# Reading a nanobody interface on NADH-quinone oxidoreductase subunit C

The target is NADH-quinone oxidoreductase subunit C from Chloroflexota, part of a respiratory-chain enzyme, and the binder is a nanobody. Both chains are numbered sequentially from their first residue, not by an antibody scheme.

Target sequence: MSTILYPENLLEILPDDLKNSINDTNSDSISISPSEVLKFAKFFRNDPRLQMETIISLTGVDYIEFFEIVYHLRSMKRNTSMIFCTQIFDRSDPNLPSVSSIWRGADLQEREVFDLMGIRFTNHPNMSRILLWEGFNGHPLRKDFEYIDLTDKNNAS

Starting nanobody: QVQLVESGGGSVQAGGSLRLSCAASGSITFNYAAGWFRQAPGKEREGVAALSPRYGVAYYANSVKGRFTVSLDNAKNTVYLQMNSLKPEDTALYYCAALDLSEDDSGGGIGYHYWGQGTQVTVSA

Predicted complex (target, then binder):
Amino acid sequence: MSTILYPENLLEILPDDLKNSINDTNSDSISISPSEVLKFAKFFRNDPRLQMETIISLTGVDYIEFFEIVYHLRSMKRNTSMIFCTQIFDRSDPNLPSVSSIWRGADLQEREVFDLMGIRFTNHPNMSRILLWEGFNGHPLRKDFEYIDLTDKNNAS
Amino acid sequence: QVQLVESGGGSVQAGGSLRLSCAASGSITFNYAAGWFRQAPGKEREGVAALSPRYGVAYYANSVKGRFTVSLDNAKNTVYLQMNSLKPEDTALYYCAALDLSEDDSGGGIGYHYWGQGTQVTVSA
């Protein structure tokens, strides 16, 4: 069982430039802008006091007003874990940078989020469906998804 | 090396039911994703059902919605496909597939790393 690093612990470690770019904190996690995710990810992995070398999970949530990506990290060396989040408000073209270059374990989980929710992770080496097949129409975990029997297969995007 | 084994195929009259099983062995698990695919003679392999245990959801091809149900028994490391109200059009070789998070991306289209040998389902009119 790992020791959880809460936001107050992380704030003591973060350099001022990163600390000042945090959008919000709650009892369990910090929230950052999608444009800052890769910068924070590099810090979380490389800082000697954190050494978050493993991503436990990367999950997407559709809250209607925005999408949220939840990153759950682990340091095996320090036996610690932490959570950070980001929010994406653009529902028509939701996207953010991939962290697969930082954590290899994010590769397939980012593809799963894309497959089910339609959120694109930019610079991912293979941003394609992983679970659903060619011809499945749409992204079924979105809250605005309709199981429409659109037989208009000719208009596949 | 095949480490997924489908069973439960056979012949049935239209309107009947069959339950397919797919047991995983070795290091293969269905904890991330499980899929069922089928291929009729002269046709391309098509998706039938997919299960995402991480999100607790299942998805189905339009042609089988309401008739087929995918489920997972983690204790037995086995995924099932319950097929009800079978039609002659369901006649095909049925494959199960698994995604393994410990593997590199398999590339192209569908990302399932492991596939079974298939089990034949034949539905007579």

The starting nanobody sits across a helix (target Arg104 to Leu116), a strand (Ile56 to Gly60) and nearby loops. From CDR2, binder Arg54 pairs with target Glu112, while Tyr55 and Tyr59 lie against nonpolar residues such as Leu116. From CDR3, Asp104 and Asp105 pair with Arg104 and Arg111, and Tyr112 reaches Leu131. All structures and outcomes here come from computation; no experiment has checked them.

## Aspartate 105 to serine

What happens when aspartate 105, in CDR3, becomes serine?

Predicted affinity stays about level, so the running best is unchanged. Asp105 forms a salt bridge with target Arg111 and touches Leu108, but lies close to the like-charged Asp107. Ser105 keeps only slight contact with Asp107 and Leu108. Plausibly, losing the attraction is offset by losing the repulsion.

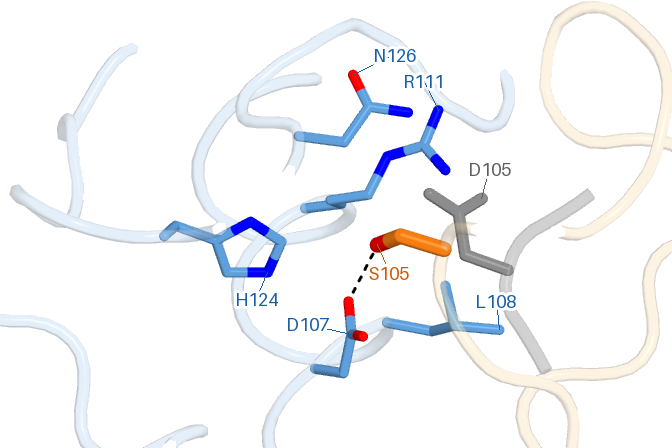
Close-up of aspartate 105 to serine, old side chain gray, new one orange and target residues blue, including Asp107, Leu108 and Arg111. Dashes in these pictures mark polar contacts in a single prediction; the description keeps to bonds found in a majority of the models.

## Aspartate 104 to glutamate, tyrosine 112 to isoleucine

How does the nanobody fare with two CDR3 substitutions, aspartate 104 to glutamate and tyrosine 112 to isoleucine?

The pair is predicted to weaken binding greatly, and the running best stays. Asp104 had a salt bridge with target Arg104; Tyr112 had a hydrogen bond to the backbone of Leu131 and contact with its side chain. The model cannot place either replacement reliably. Isoleucine has no hydroxyl to replace tyrosine's, a likely handicap, but the two effects cannot be separated.

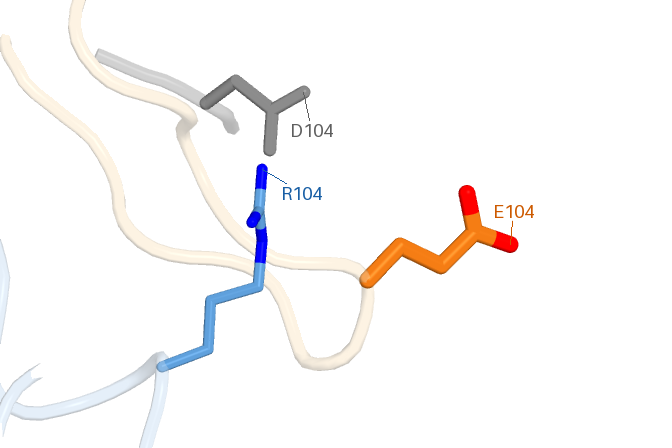
Close-up of aspartate 104 to glutamate, with the variant laid onto the earlier design's pose and target Arg104 drawn.

## Serine 52 to asparagine, tyrosine 55 to phenylalanine

In CDR2, serine 52 becomes asparagine and tyrosine 55 becomes phenylalanine. Is the combination an improvement?

No: predicted affinity decreases, and neither substitution is kept. Asn52 preserves the hydrogen bond to target Glu112 and adds contact with Leu131. Phe55 still meets Glu112 but loses the hydrogen bond to Gly60's backbone and contact with Leu116 and Leu141. Nearby, Arg54 loses its hydrogen bond to Leu58's backbone, and Val57 its contact with Leu141. The missing tyrosine hydroxyl probably contributes.

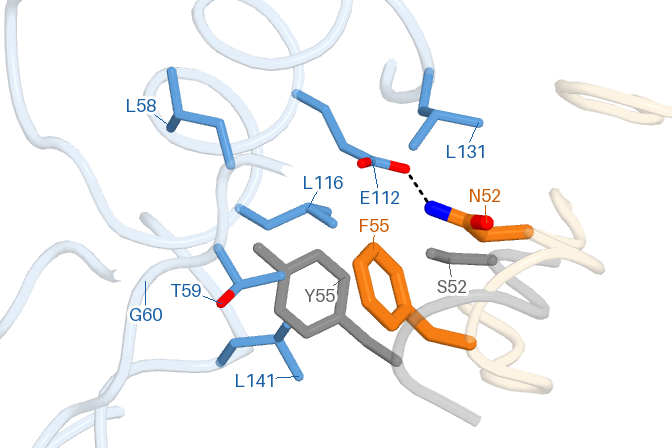
Close-up of tyrosine 55 to phenylalanine and serine 52 to asparagine, with target residues including Gly60, Glu112, Leu116 and Leu141.

## Glycine 109 to tryptophan, tyrosine 112 to methionine

Can CDR3 accept tryptophan in place of glycine 109 together with methionine in place of tyrosine 112?

This variant is predicted to bind far more weakly, so the running best stands. Gly109 had offered a backbone hydrogen bond to target Arg111, and Tyr112 its hydrogen bond and nonpolar contact at Leu131. Neither new side chain has a dependable modelled position. Swapping the smallest residue for a very bulky one may disturb the loop, though methionine also removes tyrosine's hydroxyl.

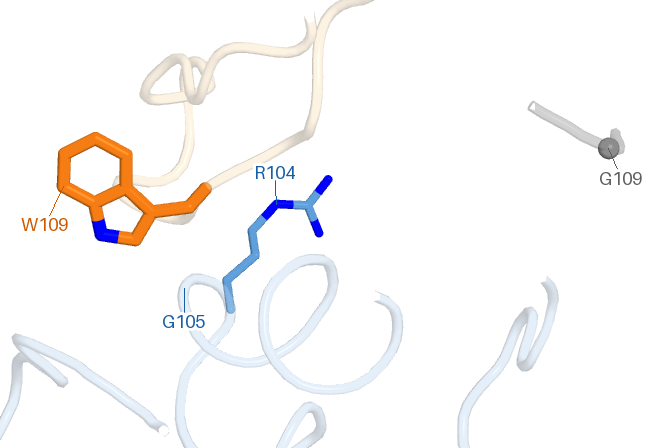
Close-up of glycine 109 to tryptophan, with the variant laid onto the earlier design's pose and target Arg104 and Gly105 drawn.

## Tyrosine 32 to arginine, leucine 51 to tyrosine

What do tyrosine 32 to arginine, in CDR1, and leucine 51 to tyrosine, in CDR2, do together?

Very little: predicted affinity is essentially unchanged, and the substitutions are not carried forward. Arg32 gains a salt bridge with target Glu112 and contact with Gln109, whereas Tyr51 finds no lasting partner. Arg54 gains a hydrogen bond to Thr59, and Tyr60 a backbone hydrogen bond to Tyr147. Binder Asp104, however, loses its salt bridge with Arg104, so one charge pair may simply offset another.

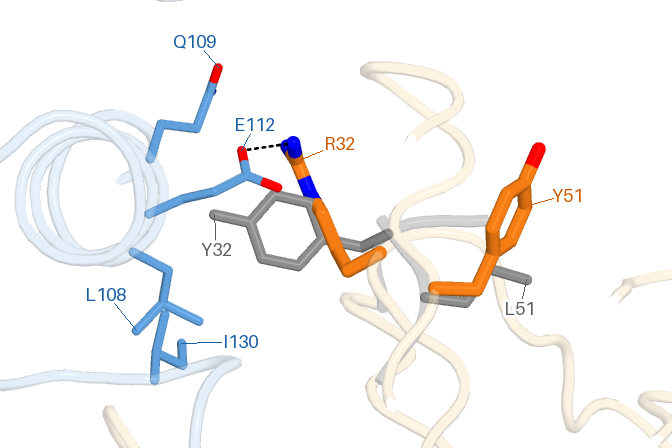
Close-up of tyrosine 32 to arginine and leucine 51 to tyrosine, with target Leu108, Gln109, Glu112 and Ile130.

## Glutamate 103 to leucine

Does leucine serve better than glutamate at position 103, in CDR3?

Yes, predicted affinity increases, and Leu103 enters the running best. The direct contacts explain little, since both side chains only graze target Leu108. Elsewhere, binder Leu99 gains contact with Leu131. One cautious inference is that a negative charge is poorly suited to this spot beside a leucine.

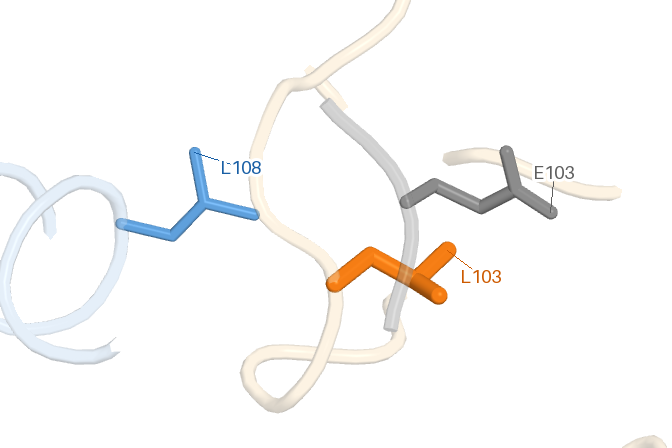
Close-up of glutamate 103 to leucine, with target Leu108.

## Aspartate 105 to serine, glycine 111 to tryptophan

Starting from the Leu103 design, what follows when aspartate 105 becomes serine and glycine 111 becomes tryptophan, both in CDR3?

The pair is predicted to strengthen binding, and both substitutions are carried forward. Trp111 gains a hydrogen bond to the backbone of target Ile130 and contact with Ile130 and Trp133, where Gly111 offered almost nothing. Ser105 now hydrogen-bonds to Asp107 and Arg111. Arg54 shifts its contact from Glu112 to Gln109, Asp104 reaches Asp107, and Ala33 and Val57 lose contact with Leu131 and Leu141. Serine 105 alone made little difference earlier, so the large aromatic side chain is the likelier source of the gain, though the background has changed.

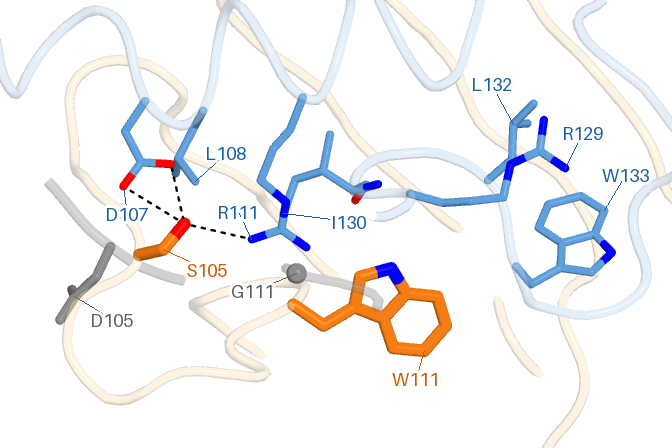
Close-up of aspartate 105 to serine and glycine 111 to tryptophan, with target residues including Asp107, Arg111, Ile130 and Trp133.

## Tyrosine 55 to histidine, serine 105 to glycine

How does the running best respond to tyrosine 55 to histidine, in CDR2, and serine 105 to glycine, in CDR3?

Predicted affinity falls, and both substitutions are dropped. His55 retains contact with target Leu116 and Leu141 but loses the hydrogen bond to Gly60's backbone and contact with Glu112. Gly105 loses the hydrogen bonds to Asp107 and Arg111, while Asp104 loses contact with Asp107. Glycine has no side chain to hydrogen-bond, which may hurt, but the shares of the two changes remain unknown.

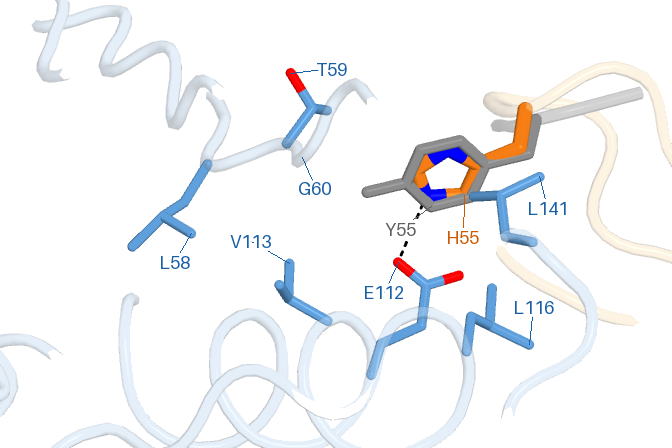
Close-up of tyrosine 55 to histidine, with target residues including Gly60, Glu112, Leu116 and Leu141.

## Aspartate 100 to tyrosine, aspartate 104 to alanine

What if two CDR3 acids are replaced, aspartate 100 by tyrosine and aspartate 104 by alanine?

Binding is predicted to weaken greatly, leaving the running best in place. Asp100 had only a marginal contact with target Leu108, and Tyr100 has none that lasts. Ala104 gives up the salt bridge with Arg104. Leu101 also loses Glu112, and Ser105 its hydrogen bonds to Asp107. New contacts from Tyr32 to Glu112 and Ala33 to Leu131 do not compensate. Uncharged alanine cannot pair with arginine, a probable part of the loss.

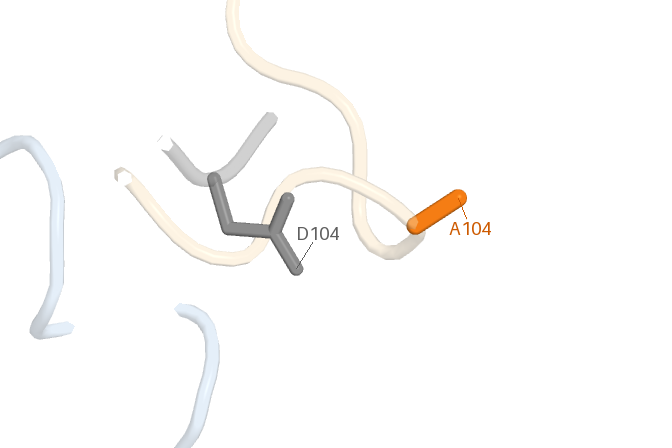
Close-up of aspartate 104 to alanine, with the old binder laid onto the new pose; no target residue is close enough to be drawn.

## Alanine 34 to phenylalanine, serine 105 to aspartate

Does the nanobody gain from alanine 34 to phenylalanine, in CDR1, combined with serine 105 back to aspartate, in CDR3?

It does: this variant has higher predicted affinity and becomes the running best. Asp105 regains a salt bridge with target Arg111, adds a hydrogen bond to Asn126 and keeps its backbone hydrogen bond to Asp107. Phe34, like Ala34, only brushes Leu131, and Phe37 loses contact with Trp133. The restored charge pair is a reasonable explanation, but phenylalanine's share is unresolved.

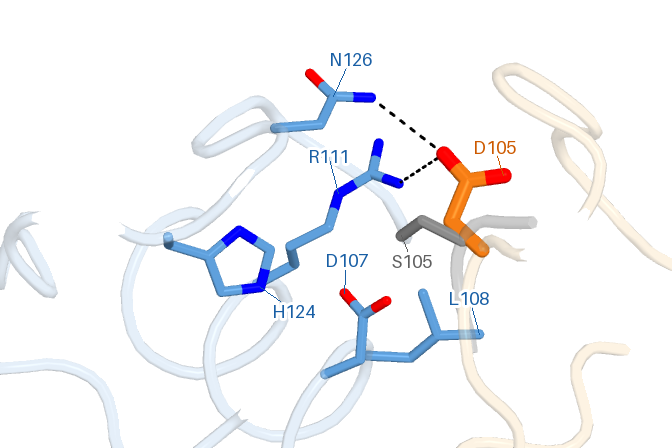
Close-up of serine 105 to aspartate, with target residues including Asp107, Arg111 and Asn126.

## Tyrosine 112 to phenylalanine

Tyrosine 112, in CDR3, becomes phenylalanine, a change that removes just a hydroxyl. Does it matter?

It does, as predicted affinity decreases and Tyr112 stays. Phe112 still rests against target Leu131 but no longer hydrogen-bonds to its backbone. With nothing else substituted, the lost hydroxyl is the simplest explanation.

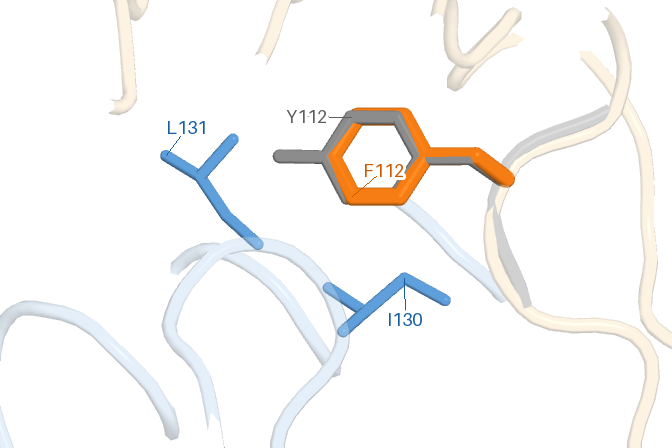
Close-up of tyrosine 112 to phenylalanine, with target Ile130 and Leu131.

## Leucine 103 to arginine

Would arginine do as well as leucine at position 103?

About as well: the predictions show no meaningful change, and Leu103 is retained. Both side chains make only marginal contact with target Arg104, Gly105, Asp107 and Leu108. Since a nonpolar and a positive residue perform alike, the earlier gain may owe more to removing glutamate's negative charge than to adding leucine.

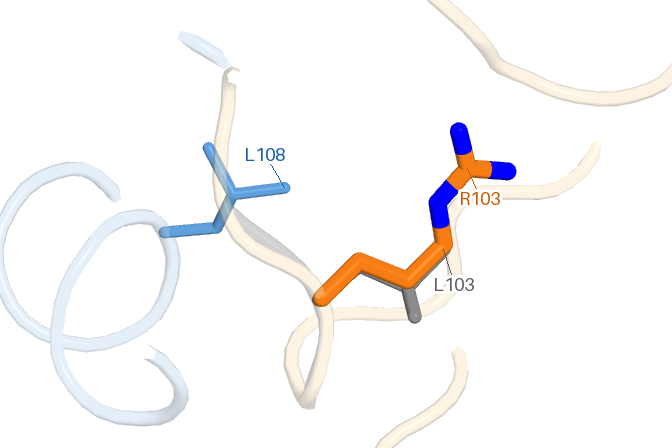
Close-up of leucine 103 to arginine, with target Leu108.

## Valine 57 to leucine, aspartate 104 to glutamate

Is there an advantage in slightly longer side chains, with valine 57 to leucine in CDR2 and aspartate 104 to glutamate in CDR3?

The variant is predicted to weaken binding, and neither substitution is kept. The contacts do not say why. Leu57 gains contact with target Leu141, Tyr59 gains Leu131, and Glu104 retains the salt bridge with Arg104 as well as its closeness to Asp107. The extra length may fit less well, but that is only a guess.

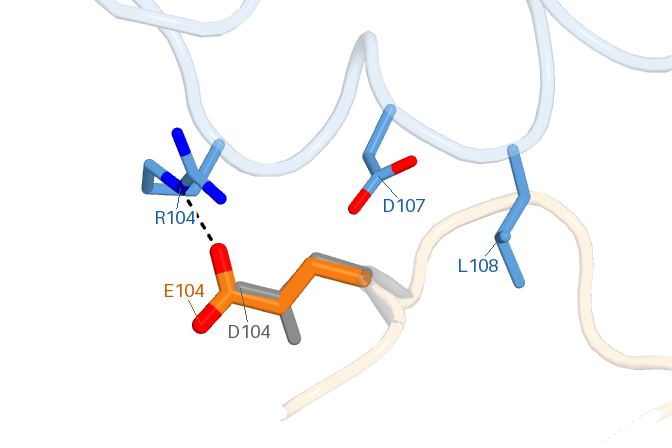
Close-up of aspartate 104 to glutamate, with target Arg104, Asp107 and Leu108.

## Serine 52 to phenylalanine, arginine 54 to asparagine

What becomes of CDR2 when serine 52 turns to phenylalanine and arginine 54 to asparagine?

Predicted affinity drops sharply, and the running best remains. Phe52 exchanges a hydrogen bond to target Glu112 for contact with Leu116, Leu131 and Leu132. Asn54 loses the salt bridge with Glu112 and the hydrogen bonds to Leu58's backbone and Gln109. Ala33 gains Leu131 as Ala50 loses it. Asparagine carries no charge to pair with glutamate, which probably matters, though phenylalanine may share the blame.

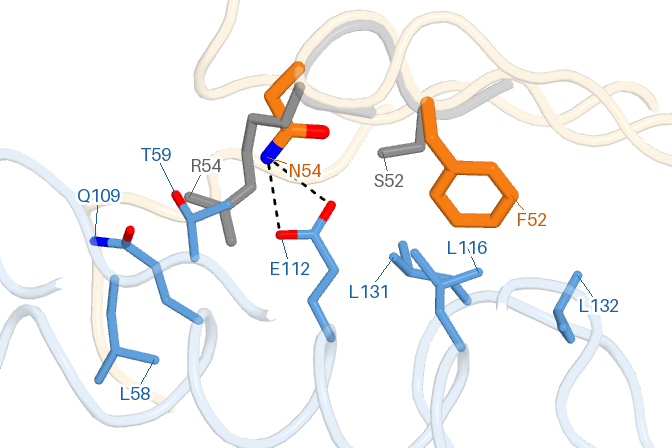
Close-up of serine 52 to phenylalanine and arginine 54 to asparagine, with target residues including Leu58, Gln109, Glu112 and Leu131.

## Tyrosine 59 to arginine, serine 106 to alanine

How well does the interface tolerate tyrosine 59 to arginine, in CDR2, with serine 106 to alanine, in CDR3?

Poorly: binding is predicted to be much weaker, and both changes are discarded. Tyr59 touches target Leu116, Leu132, Phe136 and Pro140. Arg59 keeps only Leu132 and Phe136, gaining a salt bridge with Asp115 but approaching the like-charged Arg129. Ala106 loses a marginal contact with Arg104. Val57 gains Leu116, while Glu46 comes near Glu134, another like charge. A charged side chain probably suits this largely nonpolar pocket badly.

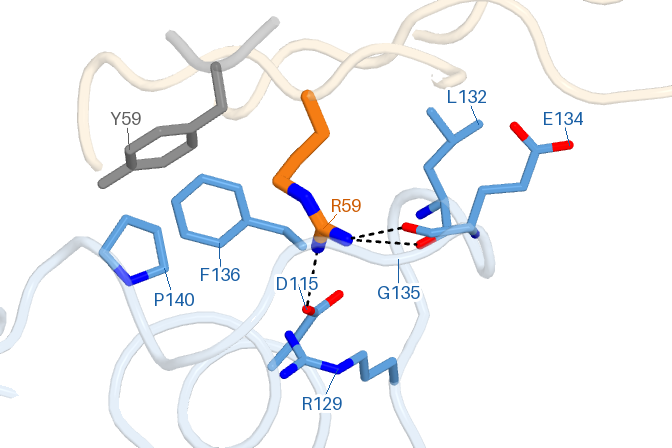
Close-up of tyrosine 59 to arginine, with target residues including Asp115, Arg129, Leu132 and Phe136.

## Arginine 54 to asparagine, leucine 99 to phenylalanine

Arginine 54, in CDR2, again becomes asparagine, now with leucine 99 to phenylalanine in CDR3. What is the result?

Again, predicted affinity decreases greatly, and the running best is untouched. Phe99 keeps Leu99's contacts with target Ile130 and Leu131. Asn54 hydrogen-bonds to Glu112 and touches Thr59, but loses the salt bridge and its links to Leu58 and Gln109. Ser52 and Tyr59 gain Leu131, Trp111 gains a hydrogen bond to Leu132's backbone, and Tyr59 loses Phe136. The lost arginine charge is a likely cause, as this substitution is common to two large declines, but neither tests it alone.

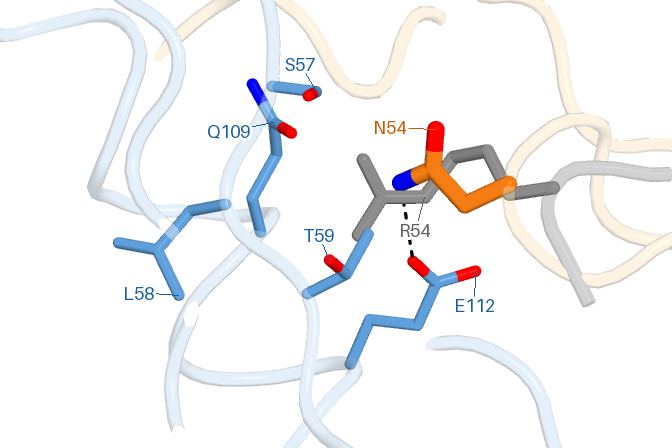
Close-up of arginine 54 to asparagine, with target residues including Leu58, Thr59, Gln109 and Glu112.

## Phenylalanine 30 to leucine

Is the aromatic ring of phenylalanine 30, in CDR1, needed, or will leucine do?

Leucine appears to do: predicted affinity is about the same, and Phe30 simply stays. Phe30 touches target Ile56, while Leu30 makes no lasting contact. This edge contact therefore seems to contribute little.

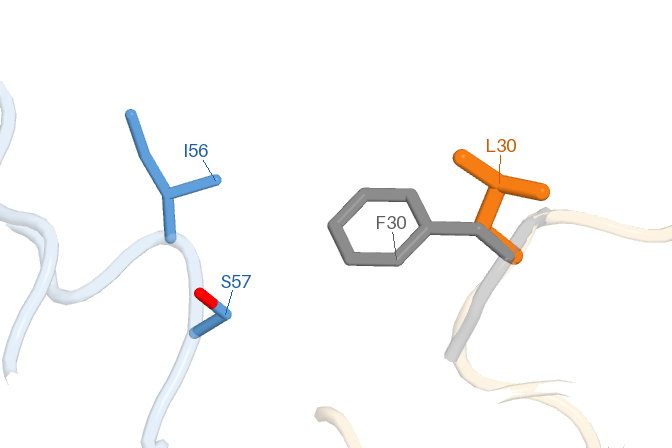
Close-up of phenylalanine 30 to leucine, with target Ile56 and Ser57.

## Phenylalanine 34 to glycine, leucine 101 to tyrosine

What is the combined effect of phenylalanine 34 to glycine, in CDR1, and leucine 101 to tyrosine, in CDR3?

The two are predicted to weaken binding, and the running best holds. Tyr101 keeps target Leu108 and Glu112, adding contact with Gln109 and a hydrogen bond to Glu112. Gly34 grazes Leu131 as Phe34 did. Phe37 gains Trp133 and Trp111 a hydrogen bond to Leu132's backbone, but Asp104 loses contact with Asp107, and Asp105 its backbone hydrogen bond there. Glycine's lost bulk may matter, yet the contacts do not settle which change is responsible.

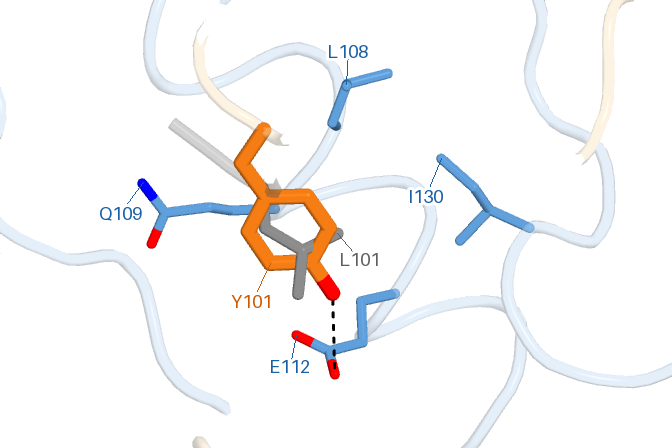
Close-up of leucine 101 to tyrosine, with target Leu108, Gln109, Glu112 and Ile130.

## The overall best design

The best design carries phenylalanine 34, leucine 103 and tryptophan 111, with aspartate at 105 as at the start. Its predicted affinity is far higher than the starting nanobody's.

Final nanobody: QVQLVESGGGSVQAGGSLRLSCAASGSITFNYAFGWFRQAPGKEREGVAALSPRYGVAYYANSVKGRFTVSLDNAKNTVYLQMNSLKPEDTALYYCAALDLSLDDSGGGIWYHYWGQGTQVTVSA

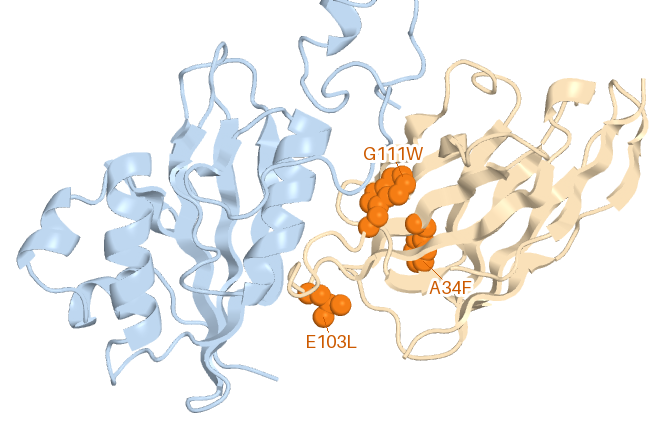
The whole final complex, target pale blue and binder pale orange, with side chains that differ from the start as orange spheres.

## What this target wants from a binder

The predictions favor a CDR2 that combines charge with aromatic side chains. Arginine at 54 suits target Glu112, and asparagine there accompanies large losses. Tyrosine at 55 combines nonpolar contact with a hydrogen bond to Gly60, which neither phenylalanine nor histidine keeps. Tyrosine at 59 suits the pocket around Leu116, Leu132, Phe136 and Pro140, where arginine looks unsuitable. Each of these positions was tested only alongside another change, so some doubt remains.

In CDR3, the clearest lesson is tyrosine 112: its ring and hydroxyl both meet Leu131, and removing the hydroxyl alone lowers predicted affinity. Tryptophan at 111 probably helps by covering Ile130 and Trp133. Aspartate at 104 suits Arg104; alanine cannot replace its charge, and glutamate has appeared only in weaker combinations. Position 105 is subtler: aspartate can pair with Arg111, but serine matched it in the starting design. At 103, the predictions favor avoiding glutamate, while leucine and arginine serve equally well.

Phenylalanine 34 belongs to the best design without clear proof of its own value, and position 30 tolerates leucine. More contacts do not guarantee a better prediction: several variants gained some and still fell behind. The safest course is to preserve the Arg54 and Tyr112 interactions, keep nonpolar surfaces covered, and test paired changes separately.